# Reshaping a minibinder against 8-oxo-dGTP diphosphatase

A methionine on a strand of 8-oxo-dGTP diphosphatase, from the Terrabacteria group, marks this binding site, and a 66-residue minibinder starts out with aromatic side chains gathered around it. All structures and outcomes here are computed predictions, and none has been checked by experiment.

Target sequence: MKCSSCCYLMENHRWLMLYRNRKPHDVNAGKWIGVGGKLEPGETMRQCALREIKEETGLLAEDLRYRGTVWFFYEGTEPEKIWLYTGEEFSGTLKDCDEGMLAWIPEEELSSLSLWEGDRIFLKKLMEQNSGIFSLELHYDRYGTLLGWKEREAEQE

Starting binder: SEEELREYEKSIDNADQRIFFRAFIEFAQRARRTGSLTREELLEEAEKYMEGMNPEDKEVIRKYLQ

The two are predicted to dock like this:
Amino acid sequence: MKCSSCCYLMENHRWLMLYRNRKPHDVNAGKWIGVGGKLEPGETMRQCALREIKEETGLLAEDLRYRGTVWFFYEGTEPEKIWLYTGEEFSGTLKDCDEGMLAWIPEEELSSLSLWEGDRIFLKKLMEQNSGIFSLELHYDRYGTLLGWKEREAEQE
Amino acid sequence: SEEELREYEKSIDNADQRIFFRAFIEFAQRARRTGSLTREELLEEAEKYMEGMNPEDKEVIRKYLQ
Repeated sequence: MKCSSCCYLMENHRWLMLYRNRKPHDVNAGKWIGVGGKLEPGETMRQCALREIKEETGLLAEDLRYRGTVWFFYEGTEPEKIWLYTGEEFSGTLKDCDEGMLAWIPEEELSSLSLWEGDRIFLKKLMEQNSGIFSLELHYDRYGTLLGWKEREAEQE
Repeated sequence: SEEELREYEKSIDNADQRIFFRAFIEFAQRARRTGSLTREELLEEAEKYMEGMNPEDKEVIRKYLQ
């Protein structure tokens, strides 16, 4: 099971999104996603999220809110468990990302992005003011079609 | 000009394409201000992102990057 972080930084009703197109053999190619990456040995998932934000954006996040997990099943690849975070407190100057194009996207335009269909489900949850910690299971076929999804029992960070 | 780009953006009917156009212009403006990419590198990146765009949108971006 691959373990990864995914973080959405937010400021002035805009979300920092990453359009993936630079990484070879990237299942995310052509999609807008959050900032994150694989857990490395010796770090917590929170430490992973903070490291990936700095590496990919140049920003230093002060505090991240754990929002839950997503179990990502994509036919023909290793399953991935993704820890979701949001962040509203950060500093620094945005830099270019080697993995794609970073952009601040107005919250009301997120639904119009080229997204994984399963991401539309949890992004809606993240936008809800009273949403709690959640766990979501997503199943895709080899062509990126969402076959099904379900909620799981919420897990502690 | 930036005003001309904002007016052009509004003319793009497809929301996905309009958002992508705006995101790319903001990316290019950032790269210019920081000096992170040369003009040639920025043009190369632009061609990669513009694959699949309609020719009119591409030409507007190319003019901006001159």

That methionine is M101. The binder's second and third helices cover it, along with the target's Y19 and W32, and form salt bridges to the target's E109 and R22. Each mutant is made from the best design so far, called the incumbent, and compared with it.

## 1. D57→N

Binder D57, on helix 4, has no lasting contact with the target. Does D57→N compromise recognition?

Prediction: No, modelled recognition is essentially unaffected. The asparagine also stays clear of the target, and the starting design remains the incumbent.

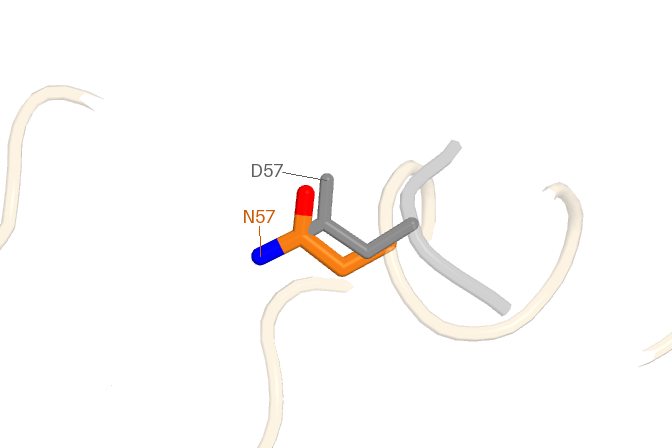
D57→N, with the old side chain gray and the new one orange; target residues, blue in other close-ups, are too distant to appear. Each close-up shows one of several predicted models, with close polar atoms joined by dashes; the description keeps to bonds found in a majority of the models.

## 2. E26→F

Binder E26, on helix 2, has no steady partner on the target. Does E26→F make the binder stick better?

Prediction: No, predicted binding is far worse. The mutant cannot be placed reliably and is dropped. The glutamate's contacts do not explain this, though a bulky ring may fit poorly here.

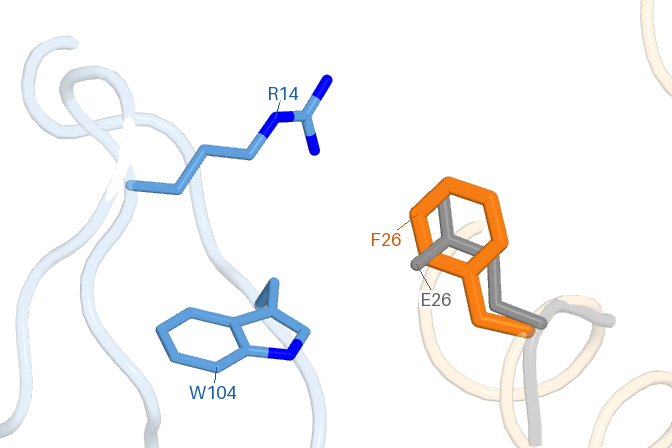
E26→F laid onto the earlier pose, beside target R14 and W104.

## 3. F27→V and A31→S

On binder helix 2, F27 rests against target D96 and M101, while A31 just grazes D96. Do F27→V and A31→S together weaken or strengthen binding?

Prediction: They greatly weaken computed binding, and neither is kept. V27 still meets M101 but not D96, which now hydrogen-bonds to binder S31 and packs against S36. Binder Y49 loses its packing against target N21 and its hydrogen bond to the M101 backbone. Removing the ring may loosen this patch, but either mutation could be responsible.

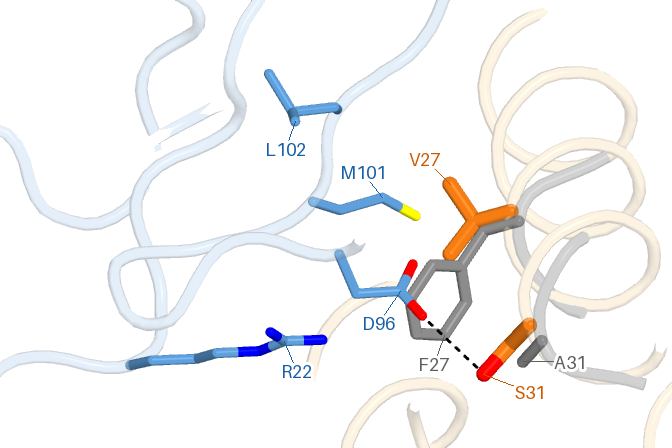
F27→V and A31→S near target R22, D96, M101 and L102.

## 4. I19→A

Binder I19, on helix 2, lies against target E109 and L113. How does the I19→A mutant stack up against the incumbent?

Prediction: It comes out ahead on modelled binding and becomes the incumbent. The binder shifts, bringing A19 onto target W32. Binder A15 now meets target S112, and D16 hydrogen-bonds to W32 and the target's S114 backbone. In exchange, binder A23 leaves W32, and F24 and F27 leave M101. The smaller side chain probably lets this end of the helix settle closer.

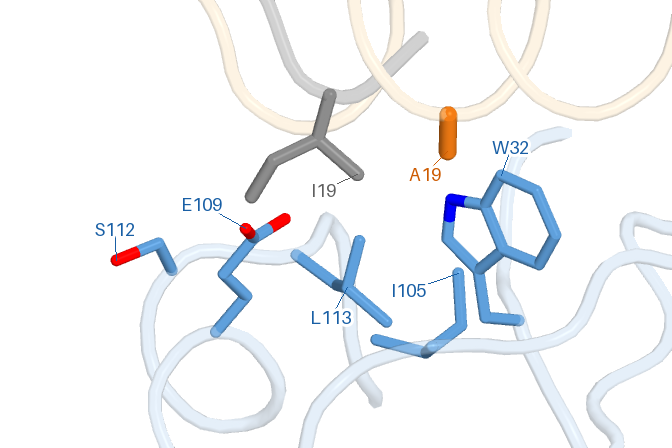
I19→A among target W32, I105, E109, S112 and L113.

## 5. A15→M

Binder A15, on helix 2, now sits against target S112. If you tried A15→M, what outcome would you anticipate?

Prediction: A steep decline in expected binding, so alanine stays. No dependable bound arrangement emerges, which suggests there is too little room for a long side chain.

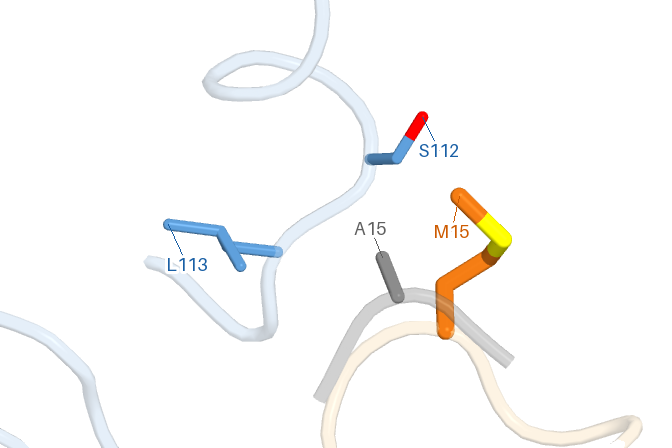
A15→M beside target S112 and L113.

## 6. Y49→F

In the incumbent, Y49 on helix 3 hydrogen-bonds to target D96 and leans on M101. Does Y49→F compromise recognition?

Prediction: Yes, modelled recognition is badly compromised, and tyrosine is retained. F49 still touches M101 but has no hydroxyl to offer D96. The binder's K48 backbone also loses its hydrogen bond to target R22, while binder A23 gains contact with target A103. The hydroxyl seems to help position helix 3 in this design.

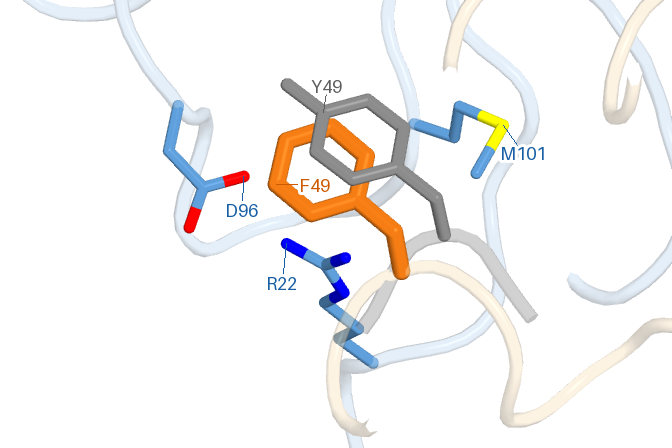
Y49→F near target R22, D96 and M101.

## 7. R18→M

Binder R18, on helix 2, forms a salt bridge with target E109. Does R18→M make the binder stick better?

Prediction: No, computed binding is much worse, with no trustworthy placement, and arginine stays. Methionine is long but uncharged, so the lost pairing with E109 is the likely cause.

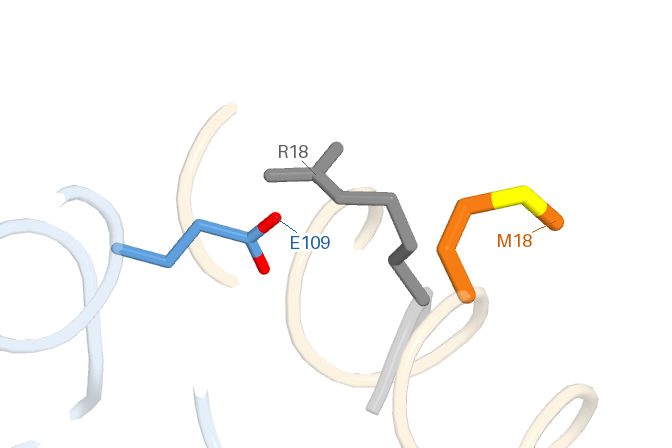
R18→M laid onto the earlier pose, next to target E109.

## 8. A19→I and L43→R

Binder A19 rests on target W32, while L43, on helix 3, has no regular target contact. Do A19→I and L43→R weaken or strengthen binding?

Prediction: They weaken predicted binding and are discarded. The binder shifts back: I19 meets target E109 and L113, A23 regains W32, and F24 and F27 return to M101. Binder A15 leaves S112, and D16 loses its hydrogen bonds to W32 and S114. R43 finds no partner. This reversal of mutant 4 points to the isoleucine, although the arginine may contribute.

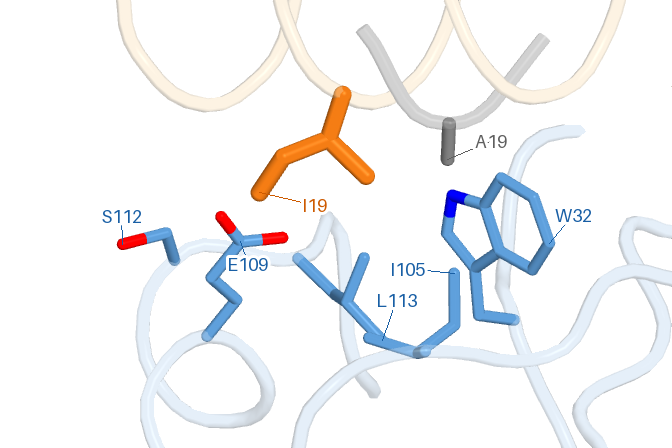
A19→I among target W32, I105, E109, S112 and L113.

## 9. F20→Y and E26→M

On binder helix 2, F20 nestles among target Y19, W32 and M101, and E26 now forms a salt bridge with target R14. How does a mutant with F20→Y and E26→M compare with the incumbent?

Prediction: It falls far behind on modelled binding and is dropped. Y20 keeps the same neighbours, while M26 trades the salt bridge for packing against target W104. Binder R30 pairs with target D96, and the K48 backbone loses its bond to target R22. Burying a hydroxyl or losing the charge could each be costly, and this mutant cannot separate them.

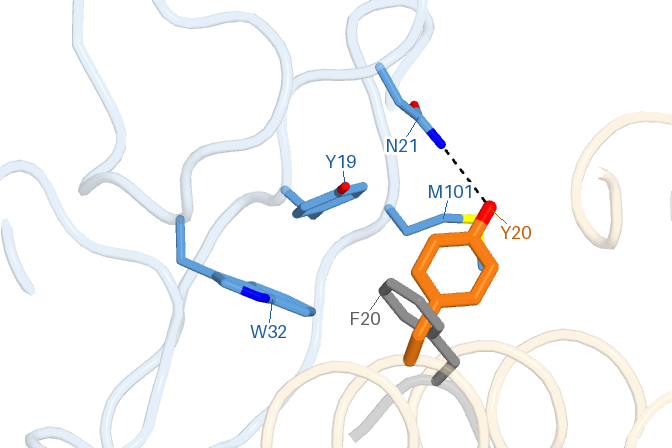
F20→Y among target Y19, N21, W32 and M101.

## 10. G52→L and K58→Q

Neither G52 on binder helix 3 nor K58 on helix 4 touches the target consistently. What would you anticipate from G52→L with K58→Q?

Prediction: An improvement in computed binding, and both mutations pass into the new incumbent. L52 lies against target Y19, N21 and M101, while Q58 makes no steady contact. Replacing a flexible glycine may stabilize the helix, but this pair cannot distinguish that effect from the new packing or the change at position 58.

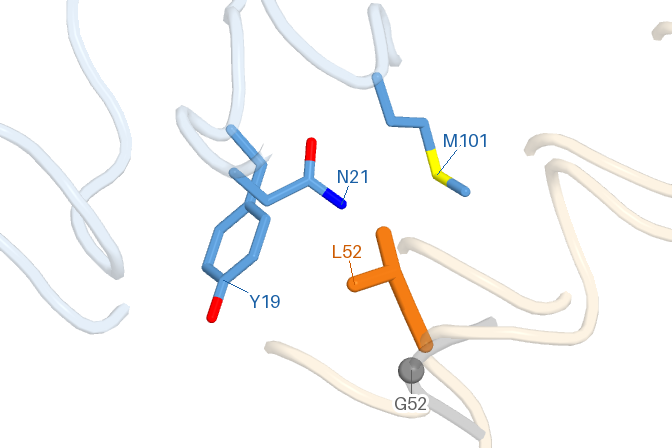
G52→L beside target Y19, N21 and M101.

## 11. D16→L and R30→L

On binder helix 2, D16 hydrogen-bonds to target W32 and to the side chain and backbone of S114, while R30 rests on target L94. Do D16→L and R30→L compromise recognition?

Prediction: Yes, predicted recognition suffers severely, and neither is kept. The mutant has no convincing position on the target. Leucine cannot make the aspartate's hydrogen bonds, a plausible cause, though losing R30 may also matter.

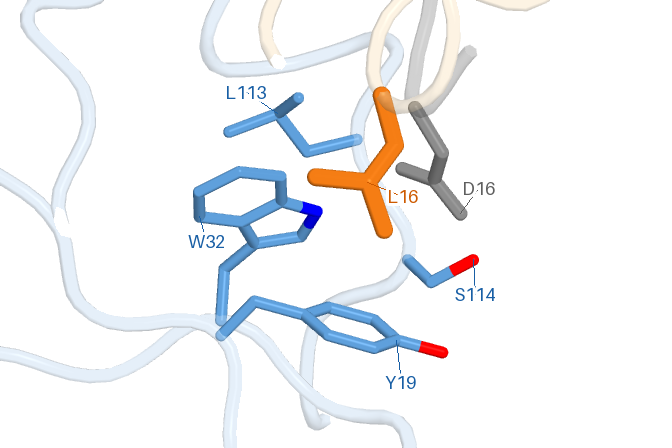
D16→L laid onto the earlier pose, with target Y19, W32, L113 and S114.

## 12. E59→A

Binder E59, on helix 4, lies away from the interface. Does E59→A make the binder stick better?

Prediction: No, expected binding stays roughly where it was. Alanine does not engage the target either, and the incumbent stands.

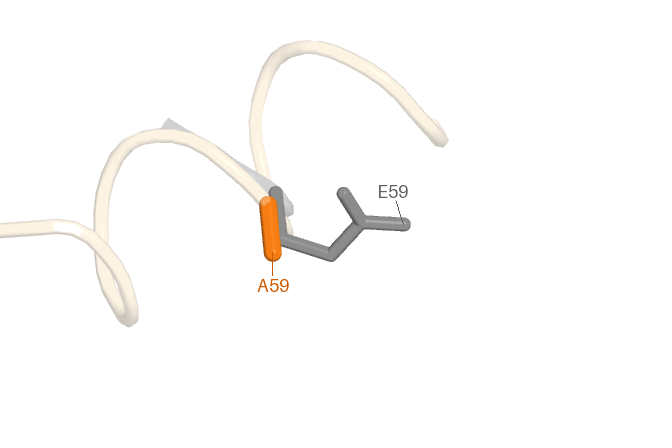
E59→A, with no target residue near enough to be drawn.

## 13. F20→I

Binder F20 sets its ring against target Y19, W32 and M101. Does F20→I weaken or strengthen binding?

Prediction: It sharply weakens modelled binding, so phenylalanine stays. No reliable complex emerges. A shorter, branched side chain probably cannot fill the space that a flat ring occupies among aromatic residues and a methionine.

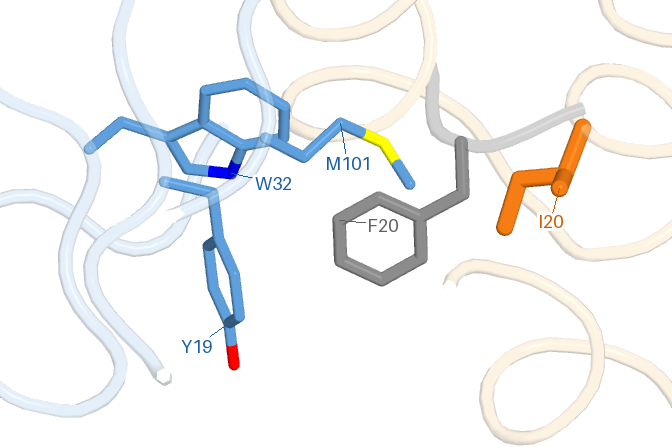
F20→I laid onto the earlier pose, among target Y19, W32 and M101.

## 14. D16→N and A23→S

On binder helix 2, D16 bonds to target W32 and S114, and A23 touches M101. How does a mutant with D16→N and A23→S stack up against the incumbent?

Prediction: It is behind on computed binding and is set aside. N16 keeps the bonds to W32 and the S114 backbone and meets target L113, but loses the bond to the S114 side chain. S23 stays on M101 and adds a hydrogen bond to the target's L102 backbone. A neutral amide may be a poorer acceptor than aspartate, or serine may be too polar beside M101.

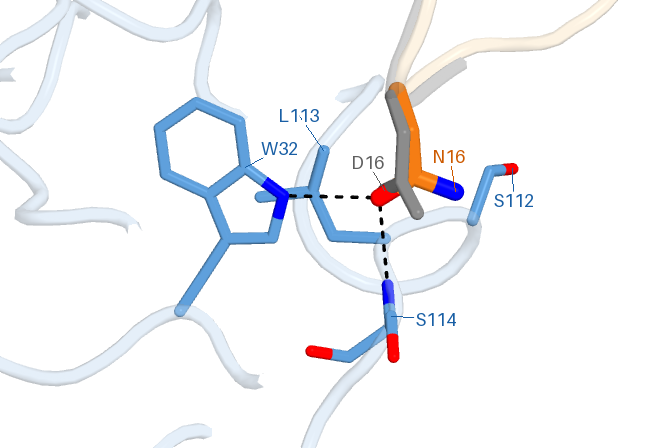
D16→N near target W32, S112, L113 and S114.

## 15. E41→Q

Binder E41, on helix 3, has no lasting target contact. If you tried E41→Q, what would you expect?

Prediction: Essentially no change in predicted binding. Glutamine likewise stays out of the interface, and the mutation is not carried forward.

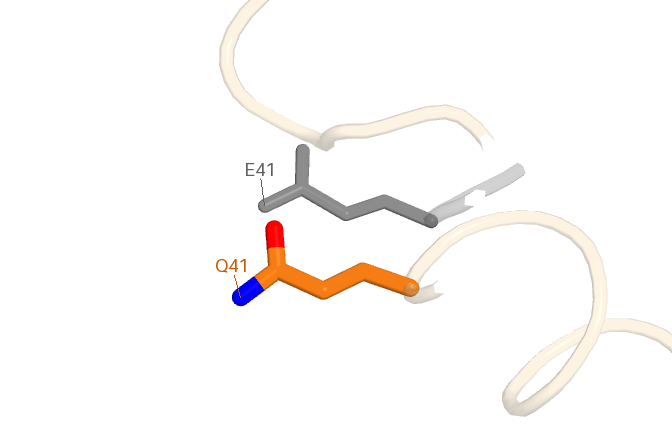
E41→Q, with no target residue within drawing range.

## 16. D16→Y and K48→W

Binder D16 bonds to target W32 and S114, while K48, on helix 3, forms a salt bridge with target D96. Do D16→Y and K48→W compromise recognition?

Prediction: Yes, modelled recognition is compromised, and the incumbent stays. Y16 only rests against S114, and W48 lies on target N21, R22 and M101. Binder A15 moves from S112 to E109, E26 reaches target A103 and the W104 backbone, and F20 and A23 lose M101. The added bulk apparently fails to repay the lost polar bonds and central packing, though neither mutation can be blamed alone.

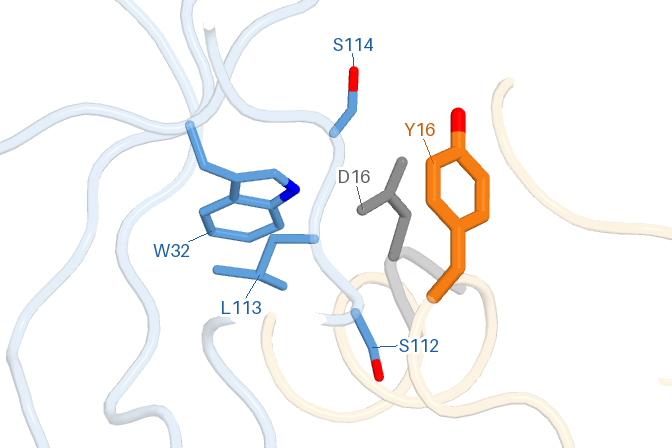
D16→Y near target W32, S112, L113 and S114.

## 17. L52→A

Binder L52, on helix 3, lies against target Y19, N21 and M101. Does L52→A make the binder stick better?

Prediction: No, computed binding is about level, and the incumbent keeps its leucine. A52 only brushes Y19 and N21, so leucine's packing appears dispensable. The gain in mutant 10 may instead come from replacing glycine with a helix-friendly residue, or from K58→Q.

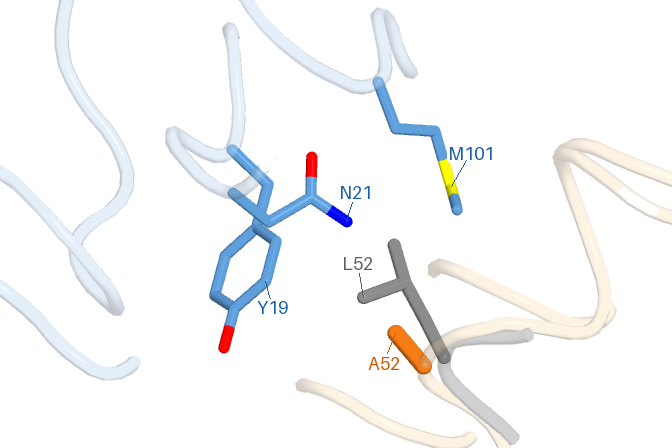
L52→A beside target Y19, N21 and M101.

## What this target wants from a binder

The best design is mutant 10, which carries I19→A, G52→L and K58→Q. It is predicted to bind far better than the starting design, with a confidently modelled interface.

Final binder: SEEELREYEKSIDNADQRAFFRAFIEFAQRARRTGSLTREELLEEAEKYMELMNPEDQEVIRKYLQ

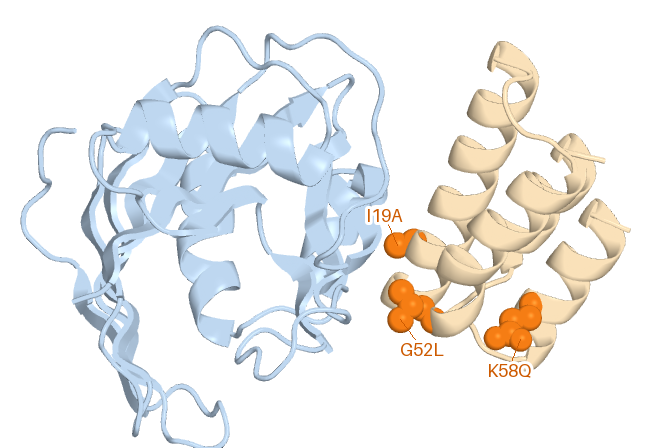
The final complex, with the target pale blue, the binder pale orange and the side chains that differ from the start as orange spheres.

The predictions favor an interface carried mainly by binder helix 2. Phenylalanine at position 20 fits among target Y19, W32 and M101, and alanines at 15 and 19 lie close against target S112 and W32. Aspartate at 16 hydrogen-bonds to target W32 and S114. Every replacement for it fares worse, although each comes with a second mutation.

Around this core, the predictions favor complementary charges, most clearly binder R18 opposite target E109. Binder R22 also pairs with E109, while binder E26, K48 and E51 pair with target R14, D96 and R22 respectively, though no mutant isolates these bridges. On helix 3, tyrosine is preferred to phenylalanine at 49, even though its bond to D96 is absent from the final model, and either leucine or alanine serves at 52.

Removing charge at binder positions 41, 57 or 59 makes little predicted difference. The changes to avoid are extra bulk at 15 or 19, isoleucine at 20, phenylalanine at 26, and loss of the positive charge at 18.